Substitutions in a nanobody against a YgjP-like metallopeptidase domain

The surface this nanobody covers is built from a loop rich in basic residues that also carries a tryptophan, the face of a neighboring helix, and a stretch near the N-terminus. It belongs to a YgjP-like metallopeptidase domain-containing protein, of which the sequence below may be a single domain. All structures and binding outcomes described here are computed rather than measured.

Target sequence: MKKSATPDWEPLEETVPFDLFKAEVQAWAQRLEVTPHEIHLRPMKRKWASCSSRGRLTFDTELLRQPAEFRREVIVHELLHLKVPNHGPLFKALLRAYLASDS

Starting nanobody sequence: QVQLQESGGGLVQPGGSLRLSCAASGDIFSIWSMGWYRQSPGKQRELVATISGKGRTEHVYSVKGRFTISRENAKNAWYLQMNSLKPEDTGVYYCHATSLTFDRSWGQGTQVTVSS

In silico complex, binder last:
């Protein structure tokens, strides 16, 4: 039987409790020096997350069952909208910088 | 916008195999990651497997060792190889794409029925 540190595929993690997810969002918010007004979960069909003009972040409930690295990418992406509302060059540069510095 | 079309579903006996295909068209260069979901009768749609832009794959525990997600960049196609199929794998399988801006796109689904 073959057991390796890097199999051809990896099992997905169990569902992350919402309190842990919310703590992760707030830890990244502090690192990005932003303050979301509200953090919500609801089923979404066409997006993983959204950010209102008043700072309400909404995330799709399925995000809690996604890989941790993917979840981190979504969190950082949405929090950056509190600083930079458009996906222009500044947004892309900041996103790349924050995701790379965590490596 | 990305359009996704699944194929390869069908009726198979327990222990059999199927290979699902997902062809992507439209704004294919905006695809960040791909996944397969399934919806069994009477249940909610659930994730089965994902593959990142870098090729890292992940699968849910219930399909561990039996299903493999893969991609063929030259054809803009993704696959789900399903081996050792069980009746509980019966359902509609959906291809799913996440864009660079984290928008989600869905295919129409392909039926897989595992029955003796």
């Amino acid at each position: 039987m073959k057991k390796s540190a890097t199999p051809d595929w990896e099992p997905l993690e169990e569902t992350v409790p919402f309190d842990l997810f919310k703590a992760e969002v707030q830890a990244w918010a502090q690192r990005l020096e932003v303050t979301p007004h509200e953090i919500h979960l609801r089923p979404m069909k066409r997006k993983w997350a959204s950010c209102s003009s008043r700072g309400r972040l909404t995330f799709d409930t399925e995000l809690l069952r996604q890989p941790a690295e993917f979840r981190r990418e979504v969190i950082v992406h949405e929090l950056l909208h509190l600083k930079v509302p458009n996906h222009g060059p500044l947004f892309k540069a900041l996103l790349r910088a924050y995701l790379a510095s965590d490596s | 916008q990305v359009q996704l079309q699944e194929s390869g579903g069908g009726l198979v006996q327990p222990g059999g195999s199927l290979r699902l295909s997902c062809a992507a068209s439209g704004d294919i260069f905006s695809i960040w990651s791909m996944g397969w979901y399934r919806q069994s009768p009477g249940k909610q749609r659930e994730l089965v497997a994902t593959i990142s832009g870098k090729g890292r794959t992940e699968h849910v525990y219930s399909v561990k060792g039996r299903f493999t997600i893969s991609r063929e960049n030259a054809k803009n196609a993704w696959y789900l190889q399903m081996n050792s199929l069980k009746p509980e794998d019966t359902g509609v399988y959906y291809c799913h794409a996440t864009s660079l801006t984290f928008d989600r796109s869905w295919g129409q689904g392909t039926q897989v029925t595992v029955s003796s």

Residues are numbered sequentially along each chain, without an antibody numbering scheme. In the starting model, the binder's CDR3 runs alongside the target loop from Met44 to Trp48 and reaches the helix bearing Phe70, Glu73, Val74 and His77. Trp32 in CDR1 meets the same helix, while CDR2 lies near target Glu10, Leu12 and Pro67. Each design is made from the running best and compared with it, beginning with the starting nanobody.

Design 1. The R104Q substitution is predicted to be neutral with respect to affinity for the target. Arg104, in the binder's CDR3, lies along target Arg46, Lys47 and Trp48, forms a salt bridge with Asp60, and hydrogen bonds to the backbones of Met44 and Arg46. Glutamine keeps the packing and the Arg46 bond, trades the Met44 bond for one to the Lys47 backbone, and reaches Asp60 with a hydrogen bond. A long, neutral donor can apparently stand in for the positive charge. The starting nanobody remains the running best.

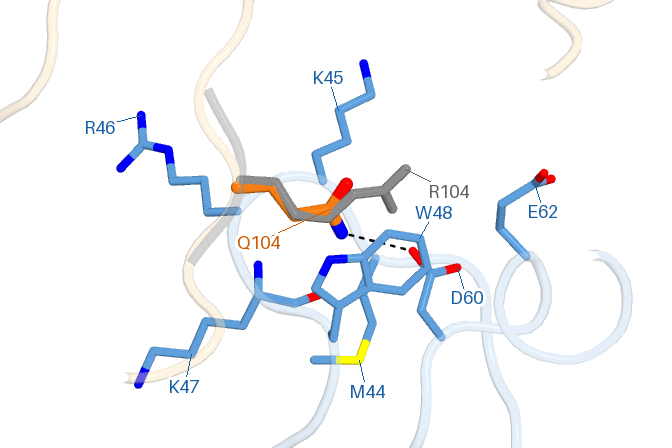
R104Q near target Met44, Arg46, Lys47, Trp48 and Asp60, with the old side chain in gray, the new one in orange and target residues in blue. Each close-up shows one of several predicted models, with close polar atoms joined by dashes; some don't hold up in repeat predictions, and the text doesn't count them.

Design 2. The thing to know about R104T is that it greatly weakens the predicted interaction with the target. The model can no longer place the binder reliably, so there are no new contacts to inspect. Threonine is polar like glutamine, but it is short and branches close to the backbone. It probably cannot both lie along the target loop and reach Asp60, which suggests that length matters here. Arg104 stays.

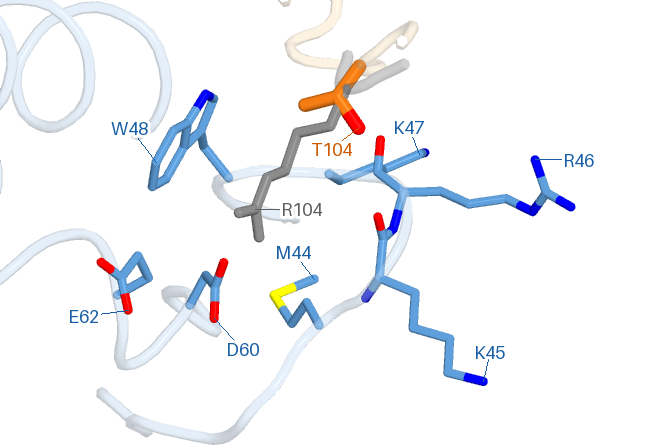
R104T beside the target loop from Met44 to Trp48, with Asp60.

Design 3. F102V is likely a major setback for binding. The binder's Phe102, also in CDR3, pairs its backbone with that of target Trp48 and sets its ring among Trp48, Phe70, Glu73, Val74 and His77. With valine, no dependable complex emerges. Valine is hydrophobic but much smaller, and it would presumably leave this largely aromatic pocket underfilled. The substitution is dropped.

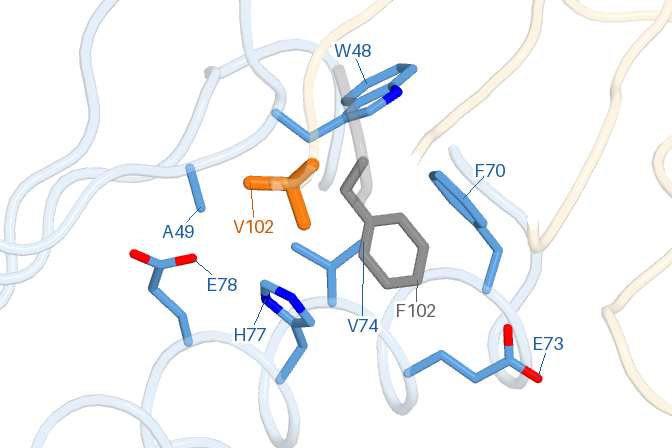
F102V among target Trp48, Phe70, Glu73, Val74 and His77.

Design 4. For T98F, the predicted effect on target binding is strongly unfavorable. Thr98 of CDR3 hydrogen bonds to target Trp48 and fits against both Trp48 and Phe70, whereas the phenylalanine variant has no well-defined bound position. Adding a ring beside two aromatic residues can look attractive, but here it removes a hydroxyl group and probably crowds a space suited to a small side chain. Thr98 is kept.

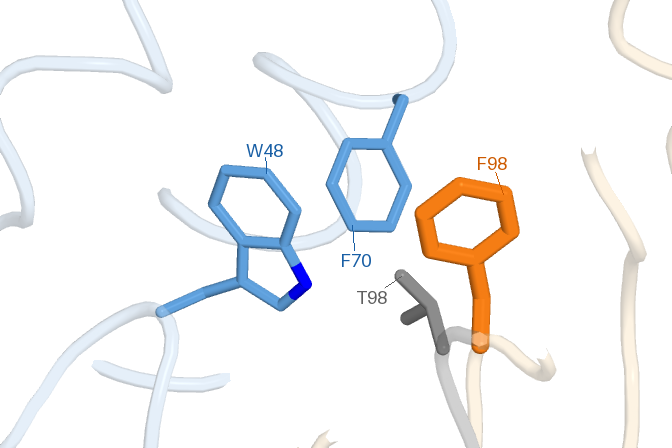
T98F next to target Trp48 and Phe70.

Design 5. After T101P, the binder is expected to hold on to the target far more loosely than the running best does. Thr101 of CDR3 rests against target His87, and with proline the placement of the whole binder becomes uncertain. Losing one modest contact seems too little to account for this. Proline restricts the backbone and lacks an amide hydrogen, so it may distort CDR3 just ahead of Phe102. It is not carried forward.

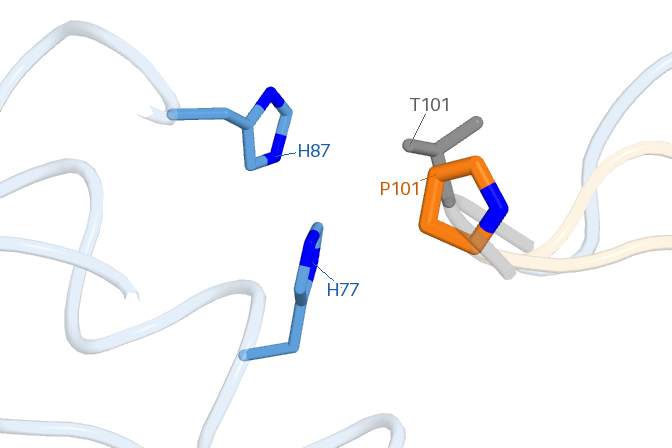
T101P near target His77 and His87.

Design 6. Predicted binding to the target under H59W is preserved. His59, in the binder's CDR2, makes a backbone-to-backbone hydrogen bond with target Leu12. Tryptophan retains it, adds another with Glu10 and leans against target Trp9. Elsewhere, the binder's Trp32 loses its hydrogen bond to Glu73. The gains near the target's N-terminus may be offset by that loss, or may simply count for little. The running best is unchanged.

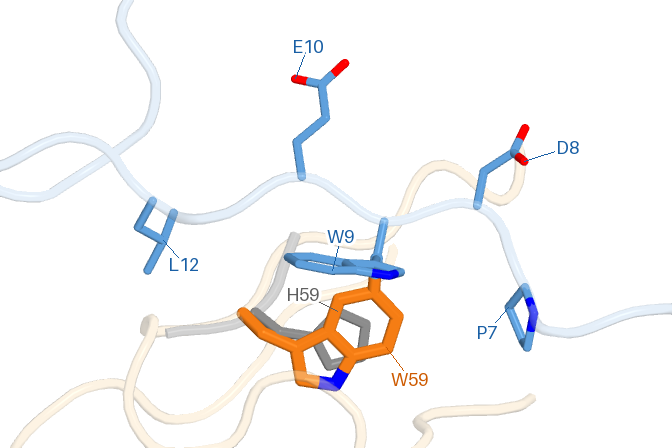
H59W beside target Trp9, Glu10 and Leu12.

Design 7. The L100E substitution enhances predicted affinity for the target. Leu100 of CDR3 has no persistent contact with the target, and glutamate only grazes His77, so direct contacts do not explain the gain. Target Lys92 is in the vicinity, and a negative charge may suit that neighborhood better than an unused hydrophobic side chain. This design becomes the running best, carrying Glu100 forward.

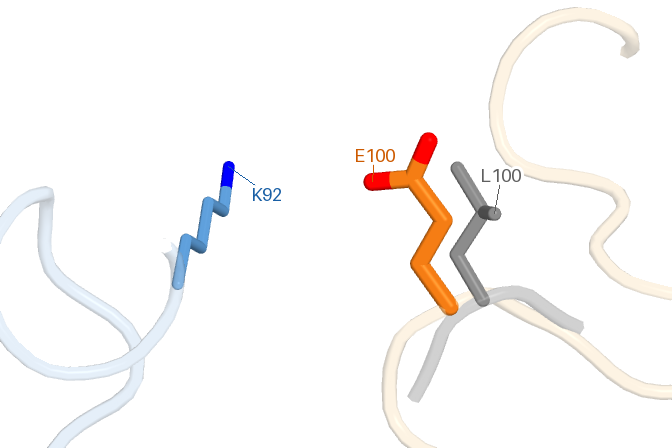
L100E with target Lys92.

Design 8. The thing to know about D103Y is that it leaves the modelled interaction with the target about as strong as before. Asp103 of CDR3 only brushes target Arg46 and Lys47. Tyrosine makes fuller contact with Lys47, but it removes a negative charge beside two basic residues, and the binder's framework Trp106 loses its hydrogen bond to the Lys45 backbone. These effects may roughly cancel, and Asp103 is retained.

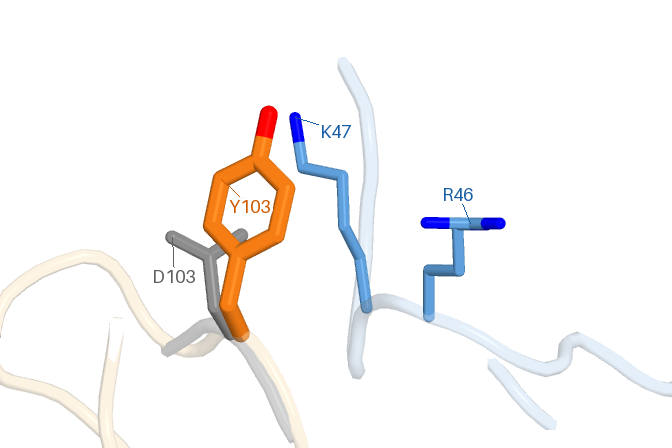
D103Y beside target Arg46 and Lys47.

Design 9. R104K is likely an improvement in binding. Lysine keeps the salt bridge with target Asp60, the backbone bond with Arg46 and the packing along Arg46, Lys47 and Trp48. It also hydrogen bonds to the Met44 backbone, a contact that arginine makes in the starting model but lacks in the running best. Two framework contacts disappear, those of Tyr37 with target Glu62 and Trp106 with target Lys45. The compact amino group of lysine may fit between Met44 and Asp60 more comfortably than the broad tip of arginine. Lys104 joins Glu100 in the new running best.

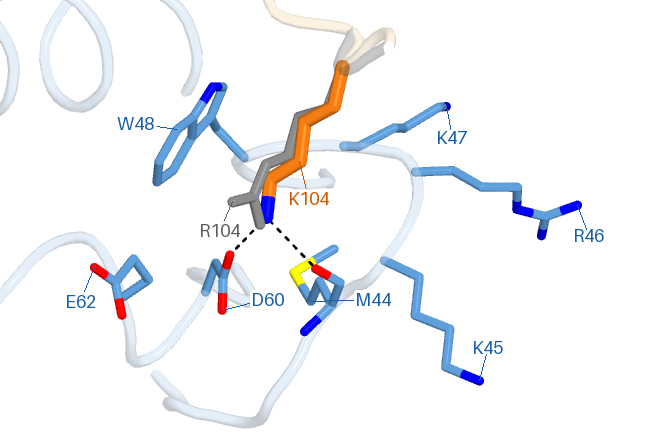
R104K with target Met44, Arg46, Lys47, Trp48 and Asp60.

Design 10. For E100R, F102L, D103L and K104E together, the predicted effect on target binding is strongly unfavorable. No credible bound arrangement is found for this rewritten CDR3. Arg100 would bring a positive charge near target Lys92, Leu102 removes the ring from the pocket by Trp48, and Leu103 removes an acid beside Arg46 and Lys47. Glu104 would face Asp60 with a like charge. Each is a plausible liability, but their shares cannot be separated, and all four are discarded.

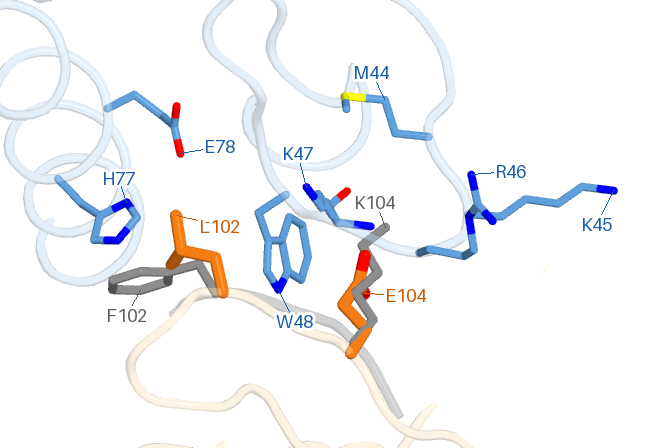
F102L and K104E, with the variant laid onto the earlier design's pose, near target Met44 to Trp48, His77 and Glu78.

Design 11. After K54E, E58H, T101R and D103E, the binder is predicted to hold on to the target more tightly than the running best does. In CDR2, Lys54 has no lasting target contact, while Glu54 lightly touches Arg96. His58 sits against target Pro67 as Glu58 does, but without a negative charge in a region that includes target Glu10 and Glu69. In CDR3, Arg101 keeps the contact of threonine with target His87 and adds a hydrogen bond to it. Glu103, one carbon longer than aspartate, lies against Lys47 instead of just brushing it. Better reach and better charge matching could both contribute, though no single substitution can be credited. All four enter the running best.

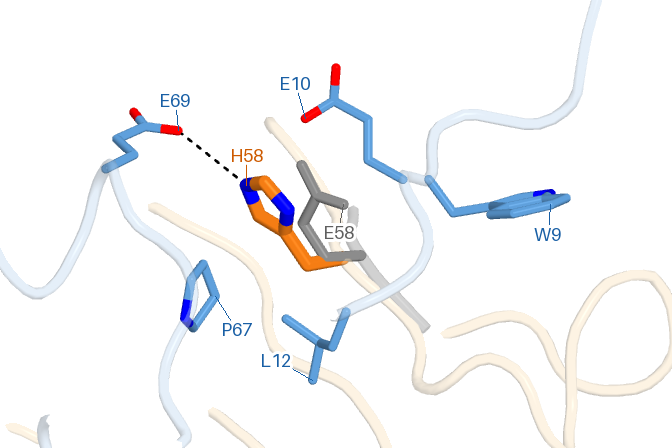
E58H among target Glu10, Leu12, Pro67 and Glu69.

Design 12. Binding to the target under S52A is expected to be preserved. Neither serine nor alanine at this CDR2 position keeps up any contact with the target, so the hydroxyl group seems dispensable. A backbone hydrogen bond appears elsewhere, between binder Tyr61 and target Glu14, without an evident benefit. Ser52 stays.

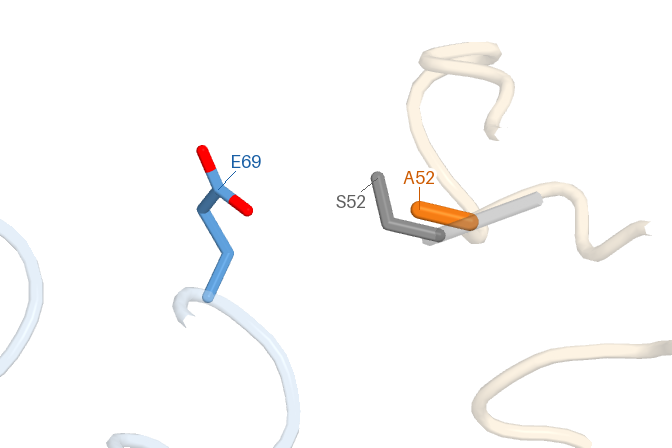
S52A near target Glu69.

Design 13. The R101G substitution reduces predicted affinity for the target. The binder's Arg101 both lies against and hydrogen bonds to target His87, whereas glycine manages only a faint contact with His77. Binder Trp32 also loses its contact with target Leu95. The side chain at 101 therefore appears useful, although the added flexibility of glycine may contribute to the loss. This comparison does not show how much arginine gains over the original threonine. Arg101 is kept.

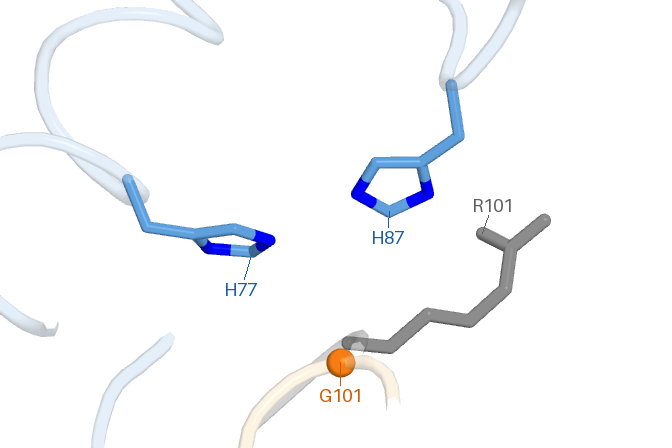
R101G near target His77 and His87.

Design 14. The thing to know about K104G is that it sharply weakens the predicted interaction with the target. The model fails to settle on a complex. Glycine could in principle still pair with the backbone of target Arg46, but it has no side chain to run along the loop or reach Met44 and Asp60. Taken with the threonine result, this suggests that backbone pairing is insufficient without a long side chain. Lys104 remains.

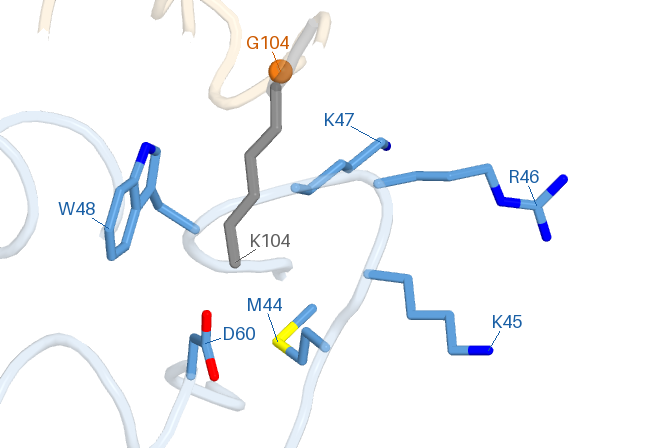
K104G, with the variant laid onto the earlier design's pose, beside target Met44 to Trp48 and Asp60.

Design 15. T50Q is likely a wash for binding. Thr50, in the binder's CDR2, skims target Gln66 and Pro67. The longer glutamine hydrogen bonds to Gln66 and settles against Pro67 and Phe70, and binder Arg56 gains a salt bridge with target Glu73. The added contacts do not explain the unchanged outcome, though polar groups must give up water to pair, which can consume much of the benefit. The substitution is not adopted.

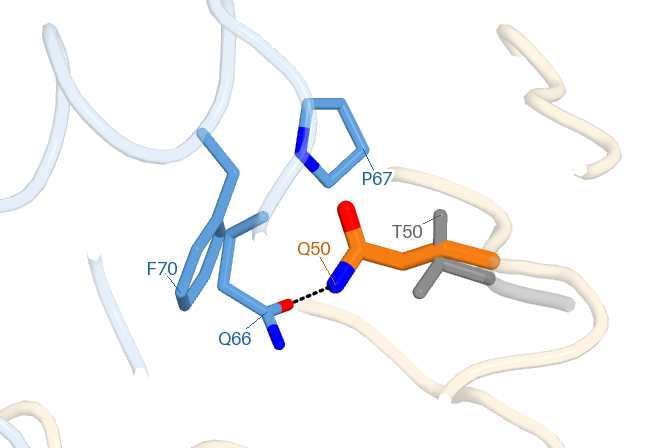
T50Q with target Gln66, Pro67 and Phe70.

Design 16. For S33T, the prediction is no appreciable effect on target binding. Ser33, in the binder's CDR1, is at the edge of contact with target Phe70, and so is threonine. The extra methyl group seems neither to fill a gap nor to collide with anything. The running best keeps serine.

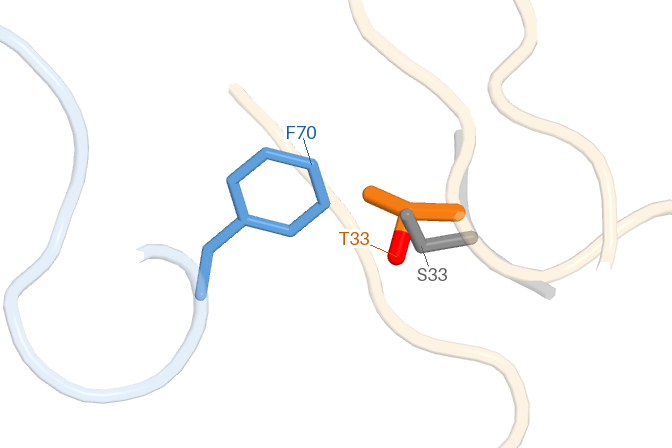
S33T beside target Phe70.

Design 17. After S33K, the binder is predicted to hold on to the target about as tightly as the running best does. Lysine extends well beyond serine, laying its chain against target Phe70 and forming a salt bridge with Glu73. The cost of desolvating and immobilizing a flexible, charged side chain may balance these gains. Position 33 tolerates both replacements without a clear advantage, and Ser33 is left in place.

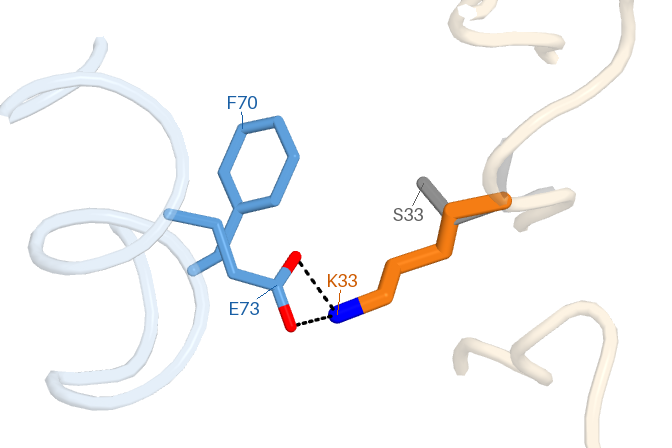
S33K with target Phe70 and Glu73.

Design 18. Predicted binding to the target under E100L, R101T, E103D and K104R is severely impaired. These substitutions restore the starting CDR3 while leaving Glu54 and His58 in CDR2. In the running best, Glu100 now forms a salt bridge with target Lys92, and leucine gives this up for a glancing contact with His77. Thr101 still meets His87 but without the hydrogen bond, and Asp103 draws back from Lys47. Arg104 makes the same contacts as lysine, while binder Trp32 loses its contact with target Leu99. The four CDR3 residues evidently matter as a group, although this design cannot apportion the loss. The reversions are rejected.

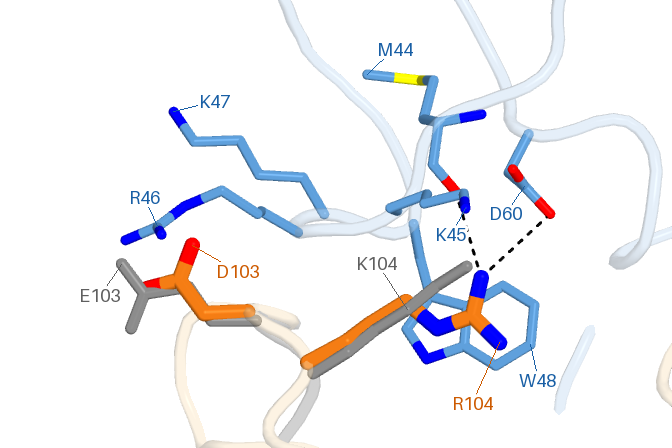
K104R and E103D beside target Met44, Arg46, Lys47, Trp48 and Asp60.

The best design overall is design 11, which differs from the starting nanobody by K54E, E58H, L100E, T101R, D103E and R104K. It is predicted to bind far better than the start, and its interface is modelled with confidence.

Final nanobody sequence: QVQLQESGGGLVQPGGSLRLSCAASGDIFSIWSMGWYRQSPGKQRELVATISGEGRTHHVYSVKGRFTISRENAKNAWYLQMNSLKPEDTGVYYCHATSERFEKSWGQGTQVTVSS

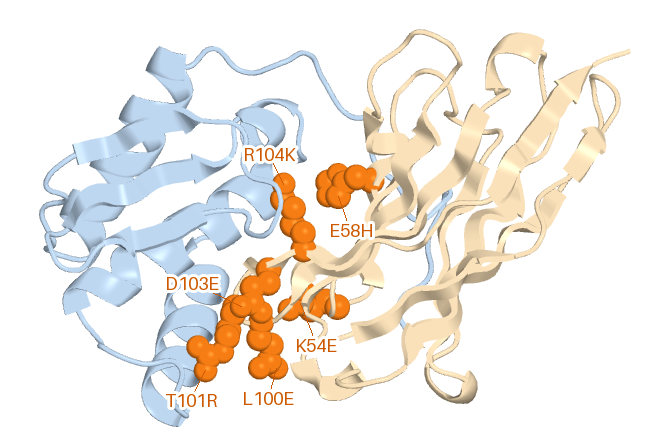
The whole final complex, with the target in pale blue, the binder in pale orange and the side chains that differ from the start as orange spheres.

The predictions favor a binder whose CDR3 pairs with the backbone of target Arg46 and Trp48 and anchors itself with three side chains. Position 98 favors a small hydrogen-bonding residue against Trp48 and Phe70, and position 102 favors an aromatic ring in the pocket between Trp48 and the helix. Position 104 needs a long hydrogen bond donor that reaches Asp60, with lysine faring best among those tried.

Around this core, the predictions favor glutamate at 100 facing target Lys92 and arginine at 101 on His87. Glutamate at 103 against Lys47 belongs to the favored set, as do Glu54 and His58, though none of these is tested alone. Binder Trp32 covers target Glu73, Leu95 and Leu99 in the final model, while Tyr37 bonds to Gln66, Arg56 pairs with Glu69 and His96 rests on Trp48. The substitutions tried at 33, 50, 52 and 59 bring no predicted gain, even when they add contacts. The changes to avoid are a bulky ring at 98, proline or glycine at 101, a small side chain at 102 and a short one at 104.